User: This site on demethylmenaquinone methyltransferase from Bacillales combines a strand edge, whose backbone offers hydrogen bonds, with hydrophobic side chains and nearby acidic residues. How does a 77-residue minibinder satisfy all three?

Target: MSQEELDQQSKLEKVHNVFEKVSPGYDKMNAVISFQLHKGWRKETMDDMMIVQGAKALDVCCGTADWTLSMAEAVGEEGEVIGFDFSANMLAEGQKKVDASSFENITLIEGNAMELPFEDNSFDYVTIGFGLRNVPDYLTVLKEINRVLKPGGLFACLETSQPTLPVYRQLYFGYFKYVMPLFGRVFAKSYKEYAWLNDSTRLFPDKERLAQLLVKAGFVAVTYKSFSGGAAATHMGVKKS

Starting binder: SMKSVVEKLLKKVGIEYEEVPYGVIFNLSKEKRLKLIEEFDALSEEERKDIEEVKDIKNPQMKIMSAIEKVLEEERQ

Predicted structure:
């Protein structure tokens, strides 16, 4: 096994362990840490996607299925949504939400985004929200997403981003370095895992670099925009026909 | 040239773009997306006769952006 393969396997195991430990408190922690901002960011992204009823959609790194539920509403009863995540504990929490809903067109599947268990050209839409930063190899996952999209299909990515303005950058990194780990200690008793999530956000490519990765993965019409002073960004791209 | 038409369109709307080895990257806002559709539809038949839209793309803004990207890429060859 090459050193690169060993490094990717180690990162994957660490990501899996972190999400298994934080899953029961994830939604509450998101509300505290993010101040409910990511709900608004997701809504704006969904508006931009202009999802067609009857479509087949995949929510990669779906976590506790919040975006999956939004996708199910958008595609309607004649559509289909698959939520896909590495963490069984996250999916168990997501399944509780799905069971409590009226939707009958959602399937949650456990698996590795580095090797999506779907055929080429299967989905009209693929989303990934706040999960790409944690995968071992960004380009590999993006190429898999491109593979499973139909020609002309739409990919949308919503992630935290490094702020571009110096003042906001200092506040942003100060918040992640000193504040977010304290919340993890209080809620999840998994301080190490929350601190690791904070470091992963700092290592994630900025919005321009991520856009370049989408182009490199084969997407066309690659677009992005920033939210909240650059604290988050949406990227969109289309599979080449 | 068609590149000149597309560049004037993007400048009028206020869309920034960057050409990279394998494609083009666009920096968009919600307001710029809506204005892009308006200004693209306002182009004369002569101005857009060689701009090919991809019918597989259902999203209106992305359909236009894909067509613009094709023009920009063809001029790079």
């Amino acid at each position: 096994m090459s050193q690169e393969e060993l490094d990717q396997q180690s990162k994957l195991e660490k990501v899996h362990n972190v999400f298994e430990k934080v899953s029961p408190g994830y939604d509450k922690m998101n509300a505290v840490i993010s101040f409910q901002l990511h709900k608004g960011w997701r809504k704006e992204t969904m508006d931009d996607m202009m999802i067609v009823q009857g479509a087949k959609a995949l929510d990669v790194c779906c976590g506790t299925a919040d975006w999956t539920l939004s996708m199910a509403e958008a595609v309607g009863e004649e559509g289909e949504v698959i939520g896909f995540d590495f963490s069984a504990n996250m999916l168990a929490e997501g399944q509780k939400k799905v069971d409590a809903s009226s939707f009958e067109n959602i399937t949650l599947i456990e698996g590795n985004a580095m090797e999506l268990p779907f055929e080429d050209n299967s989905f009209d839409y693929v989303t990934i929200g706040f999960g790409l930063r944690n995968v071992p190899d960004y380009l590999t996952v993006l190429k898999e997403i491109n593979r499973v999209l139909k020609p002309g299909g739409l990919f949308a990515c919503l992630e935290t981003s490094q702020p571009t303005l110096p003042v906001y950058r200092q506040l942003y990194f100060g918040y992640f370095k000193y504040v977010m780990p304290l919340f993890g200690r209080v809620f999840a008793k998994s301080y190490k895992e929350y601190a690791w999530l904070n470091d992963s956000t700092r290592l994630f490519p900025d919005k321009e670099r991520l856009a370049q990765l989408l182009v490199k993965a084969g997407f066309v019409a690659v677009t992005y925009k920033s939210f909240s002073g650059g604290a988050a960004a949406t990227h969109m791209g289309v599979k080449k026909s | 040239s068609m590149k000149s038409v597309v560049e004037k369109l993007l400048k009028k709307v206020g869309i920034e773009y960057e050409e990279v080895p394998y494609g083009v990257i666009f920096n968009l806002s919600k307001e710029k997306r809506l204005k892009l559709i308006e200004e693209f539809d306002a182009l004369s038949e002569e101005e857009r006769k060689d701009i090919e839209e991809v019918k597989d793309i259902k999203n209106p803004q992305m359909k236009i952006m894909s067509a613009i990207e094709k023009v920009l890429e063809e001029e790079r060859q």

Expert: All structures and binding outcomes here are computed, not measured. The binder's second strand pairs with target Val222 and Tyr224, while its Ile25 rests on target Ala211, Gln212, Val215 and Tyr224. From its fourth helix, Met62 nestles among target Leu154, Ala221 and Met236 to Val238. Each variant edits the running best, initially this binder, and is compared with it.

User: Is the F26M, D56N variant expected to keep, gain or lose binding?

Expert: It is likely to lose a great deal. Binder Met26 keeps the strand pairing but lacks the ring's packing against target Ala221 and Thr223. In the binder's loop, Asn56 drops Asp56's hydrogen bond to target Ser241. Either loss could matter.

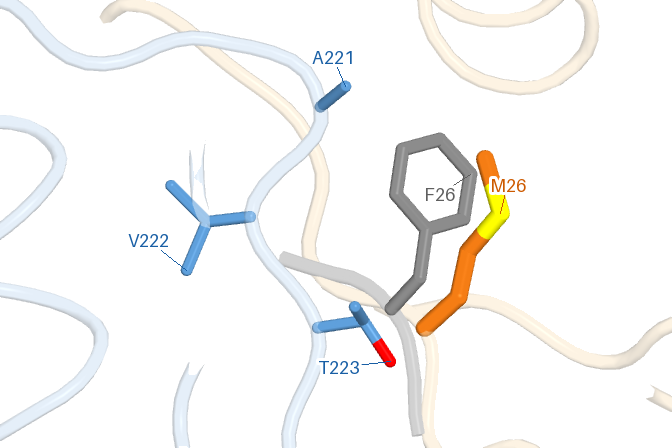
F26M beside target Ala221, Val222 and Thr223, with the old side chain gray, the new one orange and target residues blue. Here and below, any dashes link polar atoms that lie close in one sampled model; only those that persist from model to model count as bonds in the text.

User: Would P60I, M65Y and E69R be a step backward?

Expert: Yes, predicted binding worsens sharply, with no reliable placement. In the binder's fourth helix, Pro60 originally meets target Met50, Met65 grazes target Ala221, and Glu69 accepts a hydrogen bond from Ala221's backbone. Arginine's side chain cannot accept that bond, which may contribute.

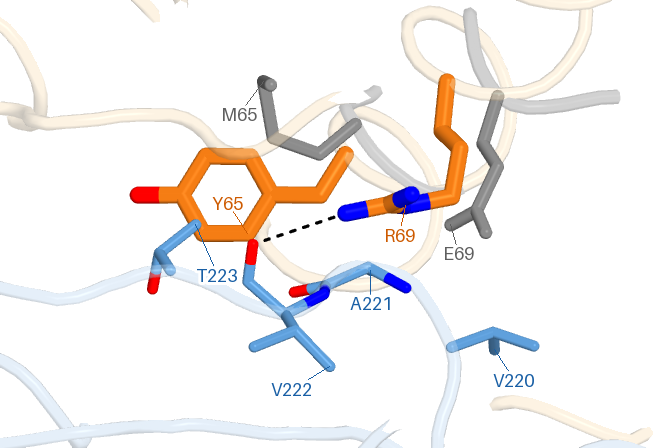
E69R and M65Y near target Val220 to Thr223.

User: What is your verdict on V20L, I25P and I57Q: help, hindrance or neither?

Expert: A major predicted hindrance, leaving no convincing complex. The edits replace binder side chains that touch target Val215, the patch around Ala211, and Val238, respectively. Proline also suits strands poorly, making I25P a plausible but unproven cause.

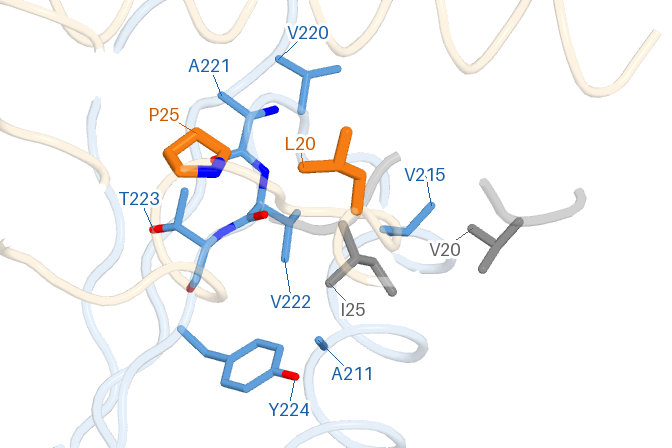
I25P and V20L overlaid on the earlier pose, near target Ala211, Val215 and Val220 to Tyr224.

User: Characterise the effect of N27E, Q61Y and M65L.

Expert: Favourable: predicted binding improves, and this becomes the running best. Binder Gln61 has no lasting contact, whereas Tyr61 lies against target Met50 and hydrogen-bonds to target Asp48's backbone. A ring with a hydroxyl suits that mixed surface, though its contribution is not isolated. Binder Glu27 still leans on target Tyr224, and Leu65 remains peripheral.

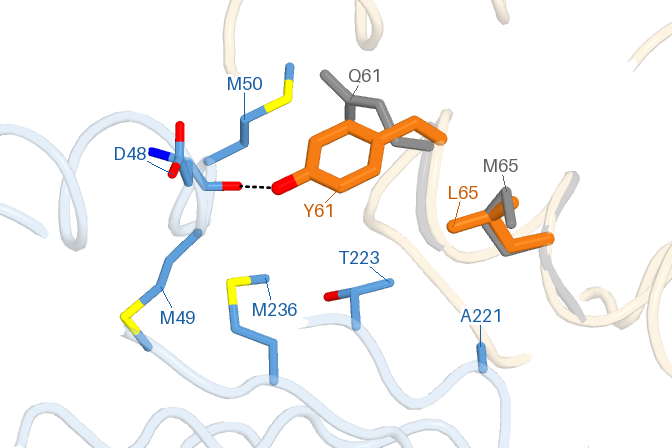
Q61Y and M65L with target Asp48, Met50, Ala221 and Thr223.

User: Is the D50I, I57V variant predicted to bind more strongly?

Expert: No, it appears comparable and is not adopted. Binder position 50, in the third helix, stays off the target. Binder Val57 reaches target Val238 as isoleucine does, so the extra carbon seems dispensable.

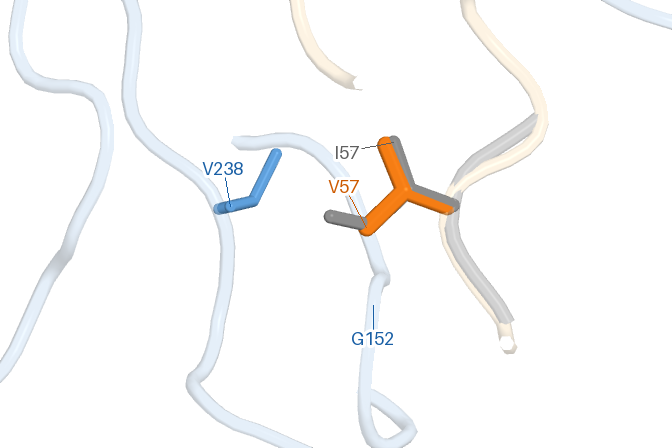
I57V beside target Gly152 and Val238.

User: With V20P and L28S, should binding hold, rise or fall?

Expert: It is predicted to hold, so the running best stands. Binder Pro20 gives up target Val215. Binder Ser28 trades leucine's packing on target Thr223 for a hydrogen bond, while keeping its backbone bond to Tyr224. Threonine offers both a methyl and a hydroxyl, which may explain this tolerance.

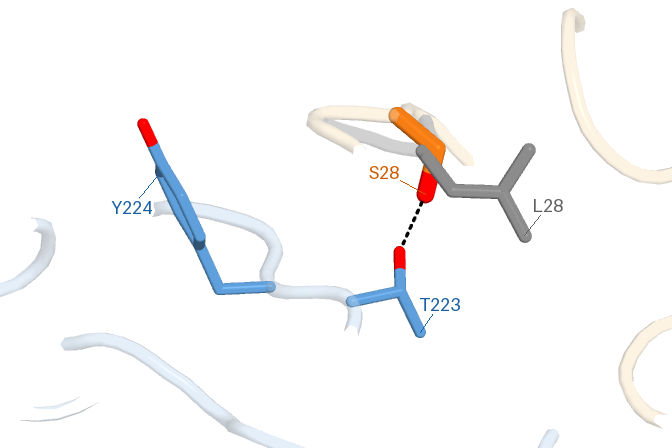
L28S beside target Thr223 and Tyr224.

User: Would G23I and K58L set the binder back?

Expert: Yes, severely: the prediction finds no dependable binding position. In the running best, Gly23 only brushes target Val215, and Lys58 target Val52. Such light contacts do not explain the result, though replacing glycine could strain the binder's strand.

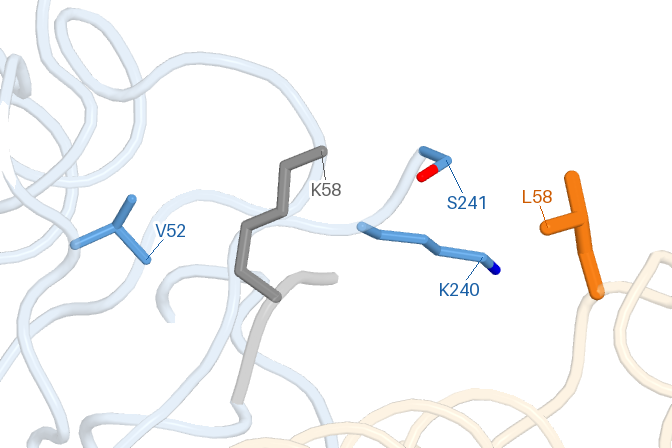
K58L overlaid on the earlier pose, near target Val52, Lys240 and Ser241.

User: Do S29Y, N59G and E69M help, hinder or neither?

Expert: They are predicted to hinder greatly, leaving the pose uncertain. Binder Ser29 only skims target Lys225, but Asn59 hydrogen-bonds to the backbone of target Asp48 and Met49, and Glu69 to that of Ala221. Glycine and methionine cannot reproduce those side-chain bonds, a likely cost.

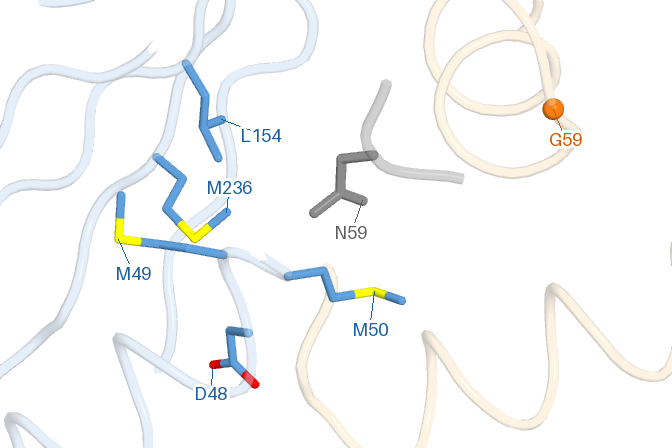
N59G overlaid on the earlier pose, near target Asp48, Met49 and Met50.

User: How would you describe the effect of E27R and E69Y?

Expert: Unfavourable: predicted binding suffers. Binder Arg27 adds a hydrogen bond to target Tyr224, but Phe26 loses its backbone pairing there. Binder Tyr69 still touches target Val220 without bonding to Ala221. Packing apparently does not replace these backbone bonds.

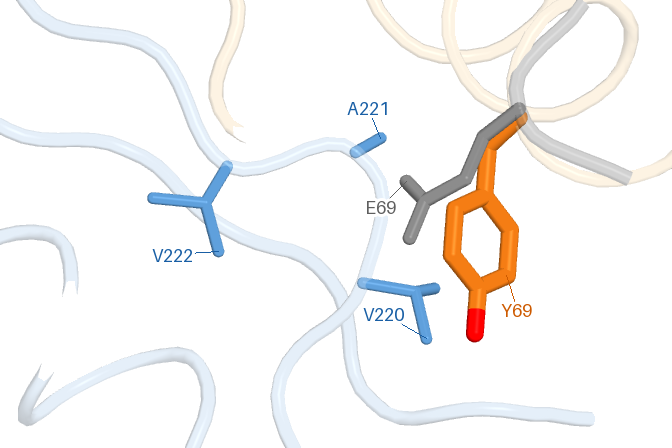
E69Y beside target Val220, Ala221 and Val222.

User: Are F26I, E27S and S66Y expected to strengthen binding?

Expert: No, it appears much weaker. Binder Tyr66 gains packing on target Val220, where serine hardly reaches. However, Ser27 leaves target Tyr224, and both Ile26 and Leu28 lose their backbone bonds to it. The strand pairing seems to fray.

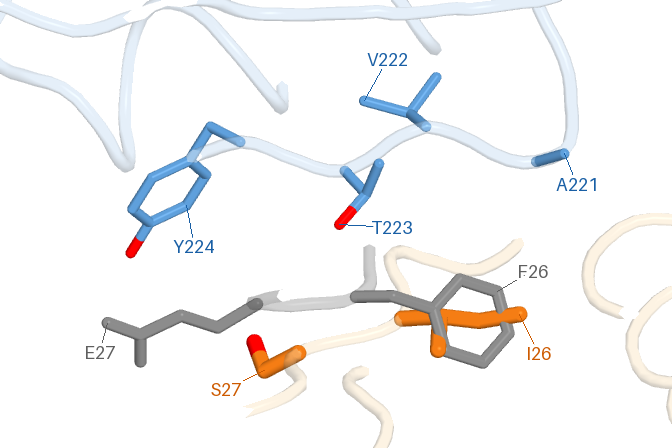
F26I and E27S along target Ala221 to Tyr224.

User: Should the G23Y, I25V, K30Y variant keep, gain or lose binding?

Expert: A large loss is predicted. Binder Tyr23 now covers target Gln212 and Val215, while the shorter Val25 releases both and Val20 leaves Val215. The ring may displace existing packing. Binder Tyr30, like the lysine, stays at the margin.

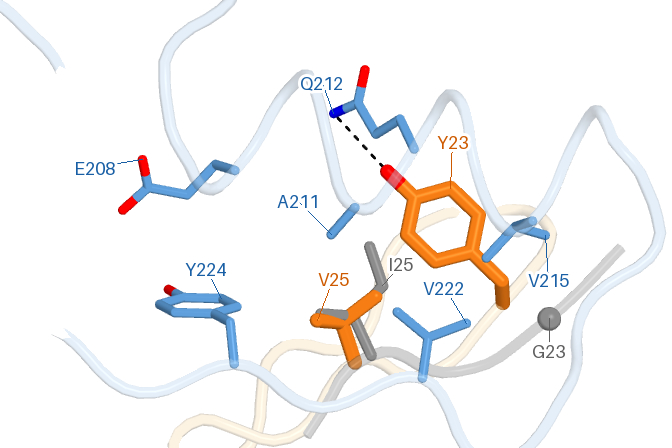
I25V and G23Y near target Ala211, Gln212, Val215 and Tyr224.

User: Are L65W and E69I a step backward?

Expert: Yes, a long one, with no credible predicted pose. Binder Leu65 sits lightly by target Ala221 and Thr223, where tryptophan may be too large. Binder Ile69 also has no side-chain acceptor for Ala221's backbone.

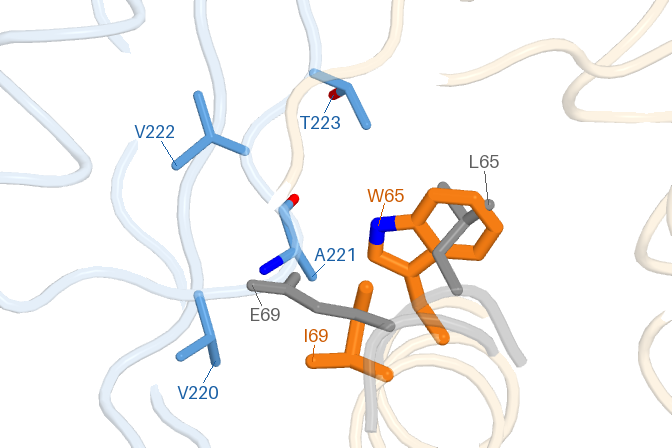
E69I and L65W near target Val220 to Thr223.

User: Your verdict on V6A, I57V and S66A?

Expert: Neither help nor hindrance in the prediction, so they are set aside. Binder position 6 is away from the interface, Val57 retains target Val238, and Ala66, like serine, only grazes target Ala221.

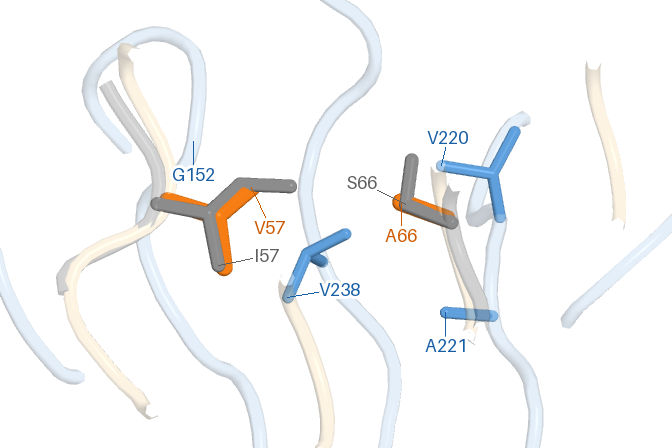
I57V and S66A with target Gly152, Val220, Ala221 and Val238.

User: Characterise G23F, F26L and E27R together.

Expert: Strongly unfavourable for predicted binding. Binder Phe23 settles on target Ala211, Val215 and Val222, but the binder shifts. Its Leu26 loses the strand pairing, Arg27 leaves target Tyr224, and Ile25 leaves Ala211 and Gln212. Again, bulk at position 23 may compete with Ile25.

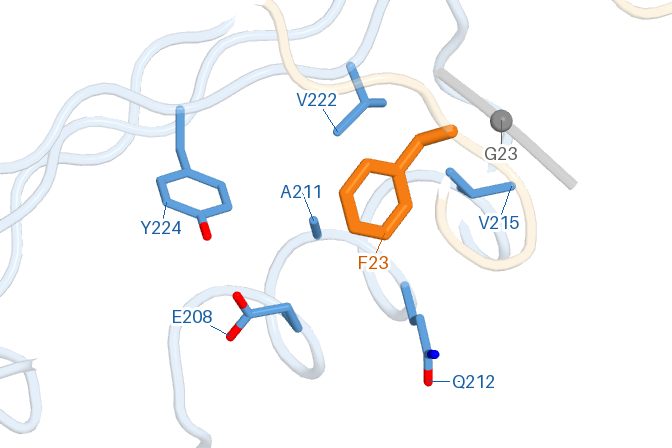
G23F near target Ala211, Val215 and Val222, with the old binder overlaid on the new pose.

User: Is the R33I, E69Q variant predicted to bind more strongly?

Expert: Yes, it appears stronger and becomes the running best. Binder Gln69 preserves glutamate's packing on target Val220 and its bond to Ala221, without the charge. Ile33, in the binder's second helix, surrenders arginine's salt bridge to target Asp48, against which binder Tyr61 now packs. Binder Asp56 also gains target Pro151 and Gly152. A neutral amide may be cheaper to bury, but neither edit can take sole credit.

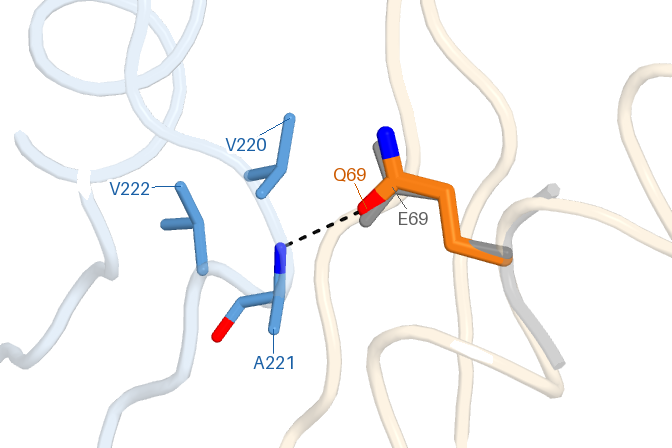
E69Q beside target Val220, Ala221 and Val222.

User: Do Y22G and I57V keep, gain or lose binding?

Expert: They are likely to keep it, and the running best stays. Binder loop position 22 only brushes target Val215, with or without its ring. Binder Val57 holds target Val238, although its neighbours shed some packing.

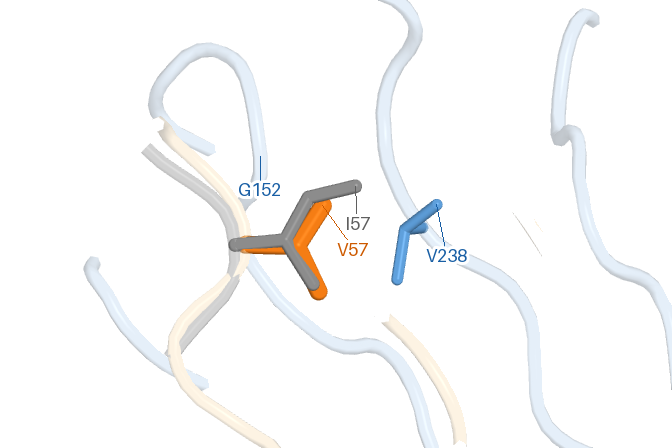
I57V with target Gly152 and Val238.

User: Would L34K and I57V be a step backward?

Expert: No, predicted binding stands still, and they are not adopted. Binder position 34 makes no steady contact as either residue, and Val57 again meets target Val238.

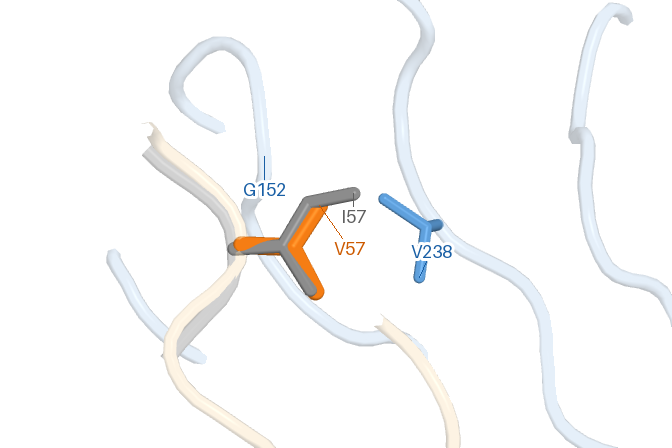
I57V next to target Gly152 and Val238.

User: Which design is best overall?

Expert: The one carrying N27E, R33I, Q61Y, M65L and E69Q. Its interface is confidently modelled, and its predicted binding is far better than at the start.

Best design: SMKSVVEKLLKKVGIEYEEVPYGVIFELSKEKILKLIEEFDALSEEERKDIEEVKDIKNPYMKILSAIQKVLEEERQ

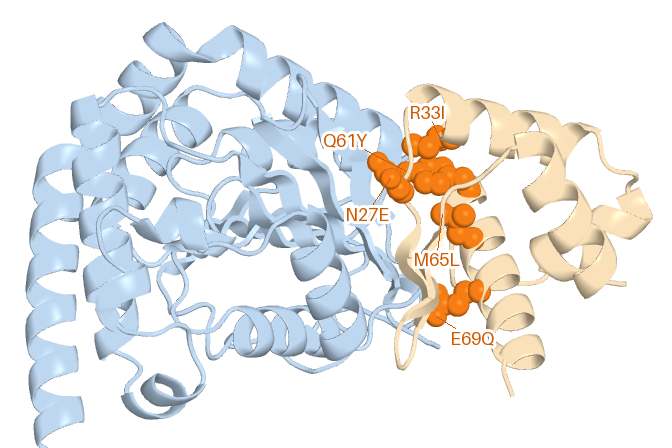
The whole final complex, with the target pale blue, the binder pale orange and side chains that differ from the start as orange spheres.

User: What does this target want from a binder?

Expert: The predictions favour intact backbone pairing from binder positions 26 and 28 to target Val222 and Tyr224, alongside Ile25's hydrophobic packing and Phe26's ring. They favour a small hydrophobic residue at binder 57 for target Val238, and side chains that bond to exposed target backbone: Asn59, Tyr61 and an acceptor such as Gln69. Binder Met62 packs extensively but is never varied. Binder positions 20, 22 and 28 tolerate the changes tried, and the salt bridge to target Asp48 seems dispensable.

The predictions discourage bulk at binder 23, aromatics at 65, replacing Ile25 or Phe26, and losing the hydrogen bond at 69. Because every variant combines edits, these preferences remain inferences.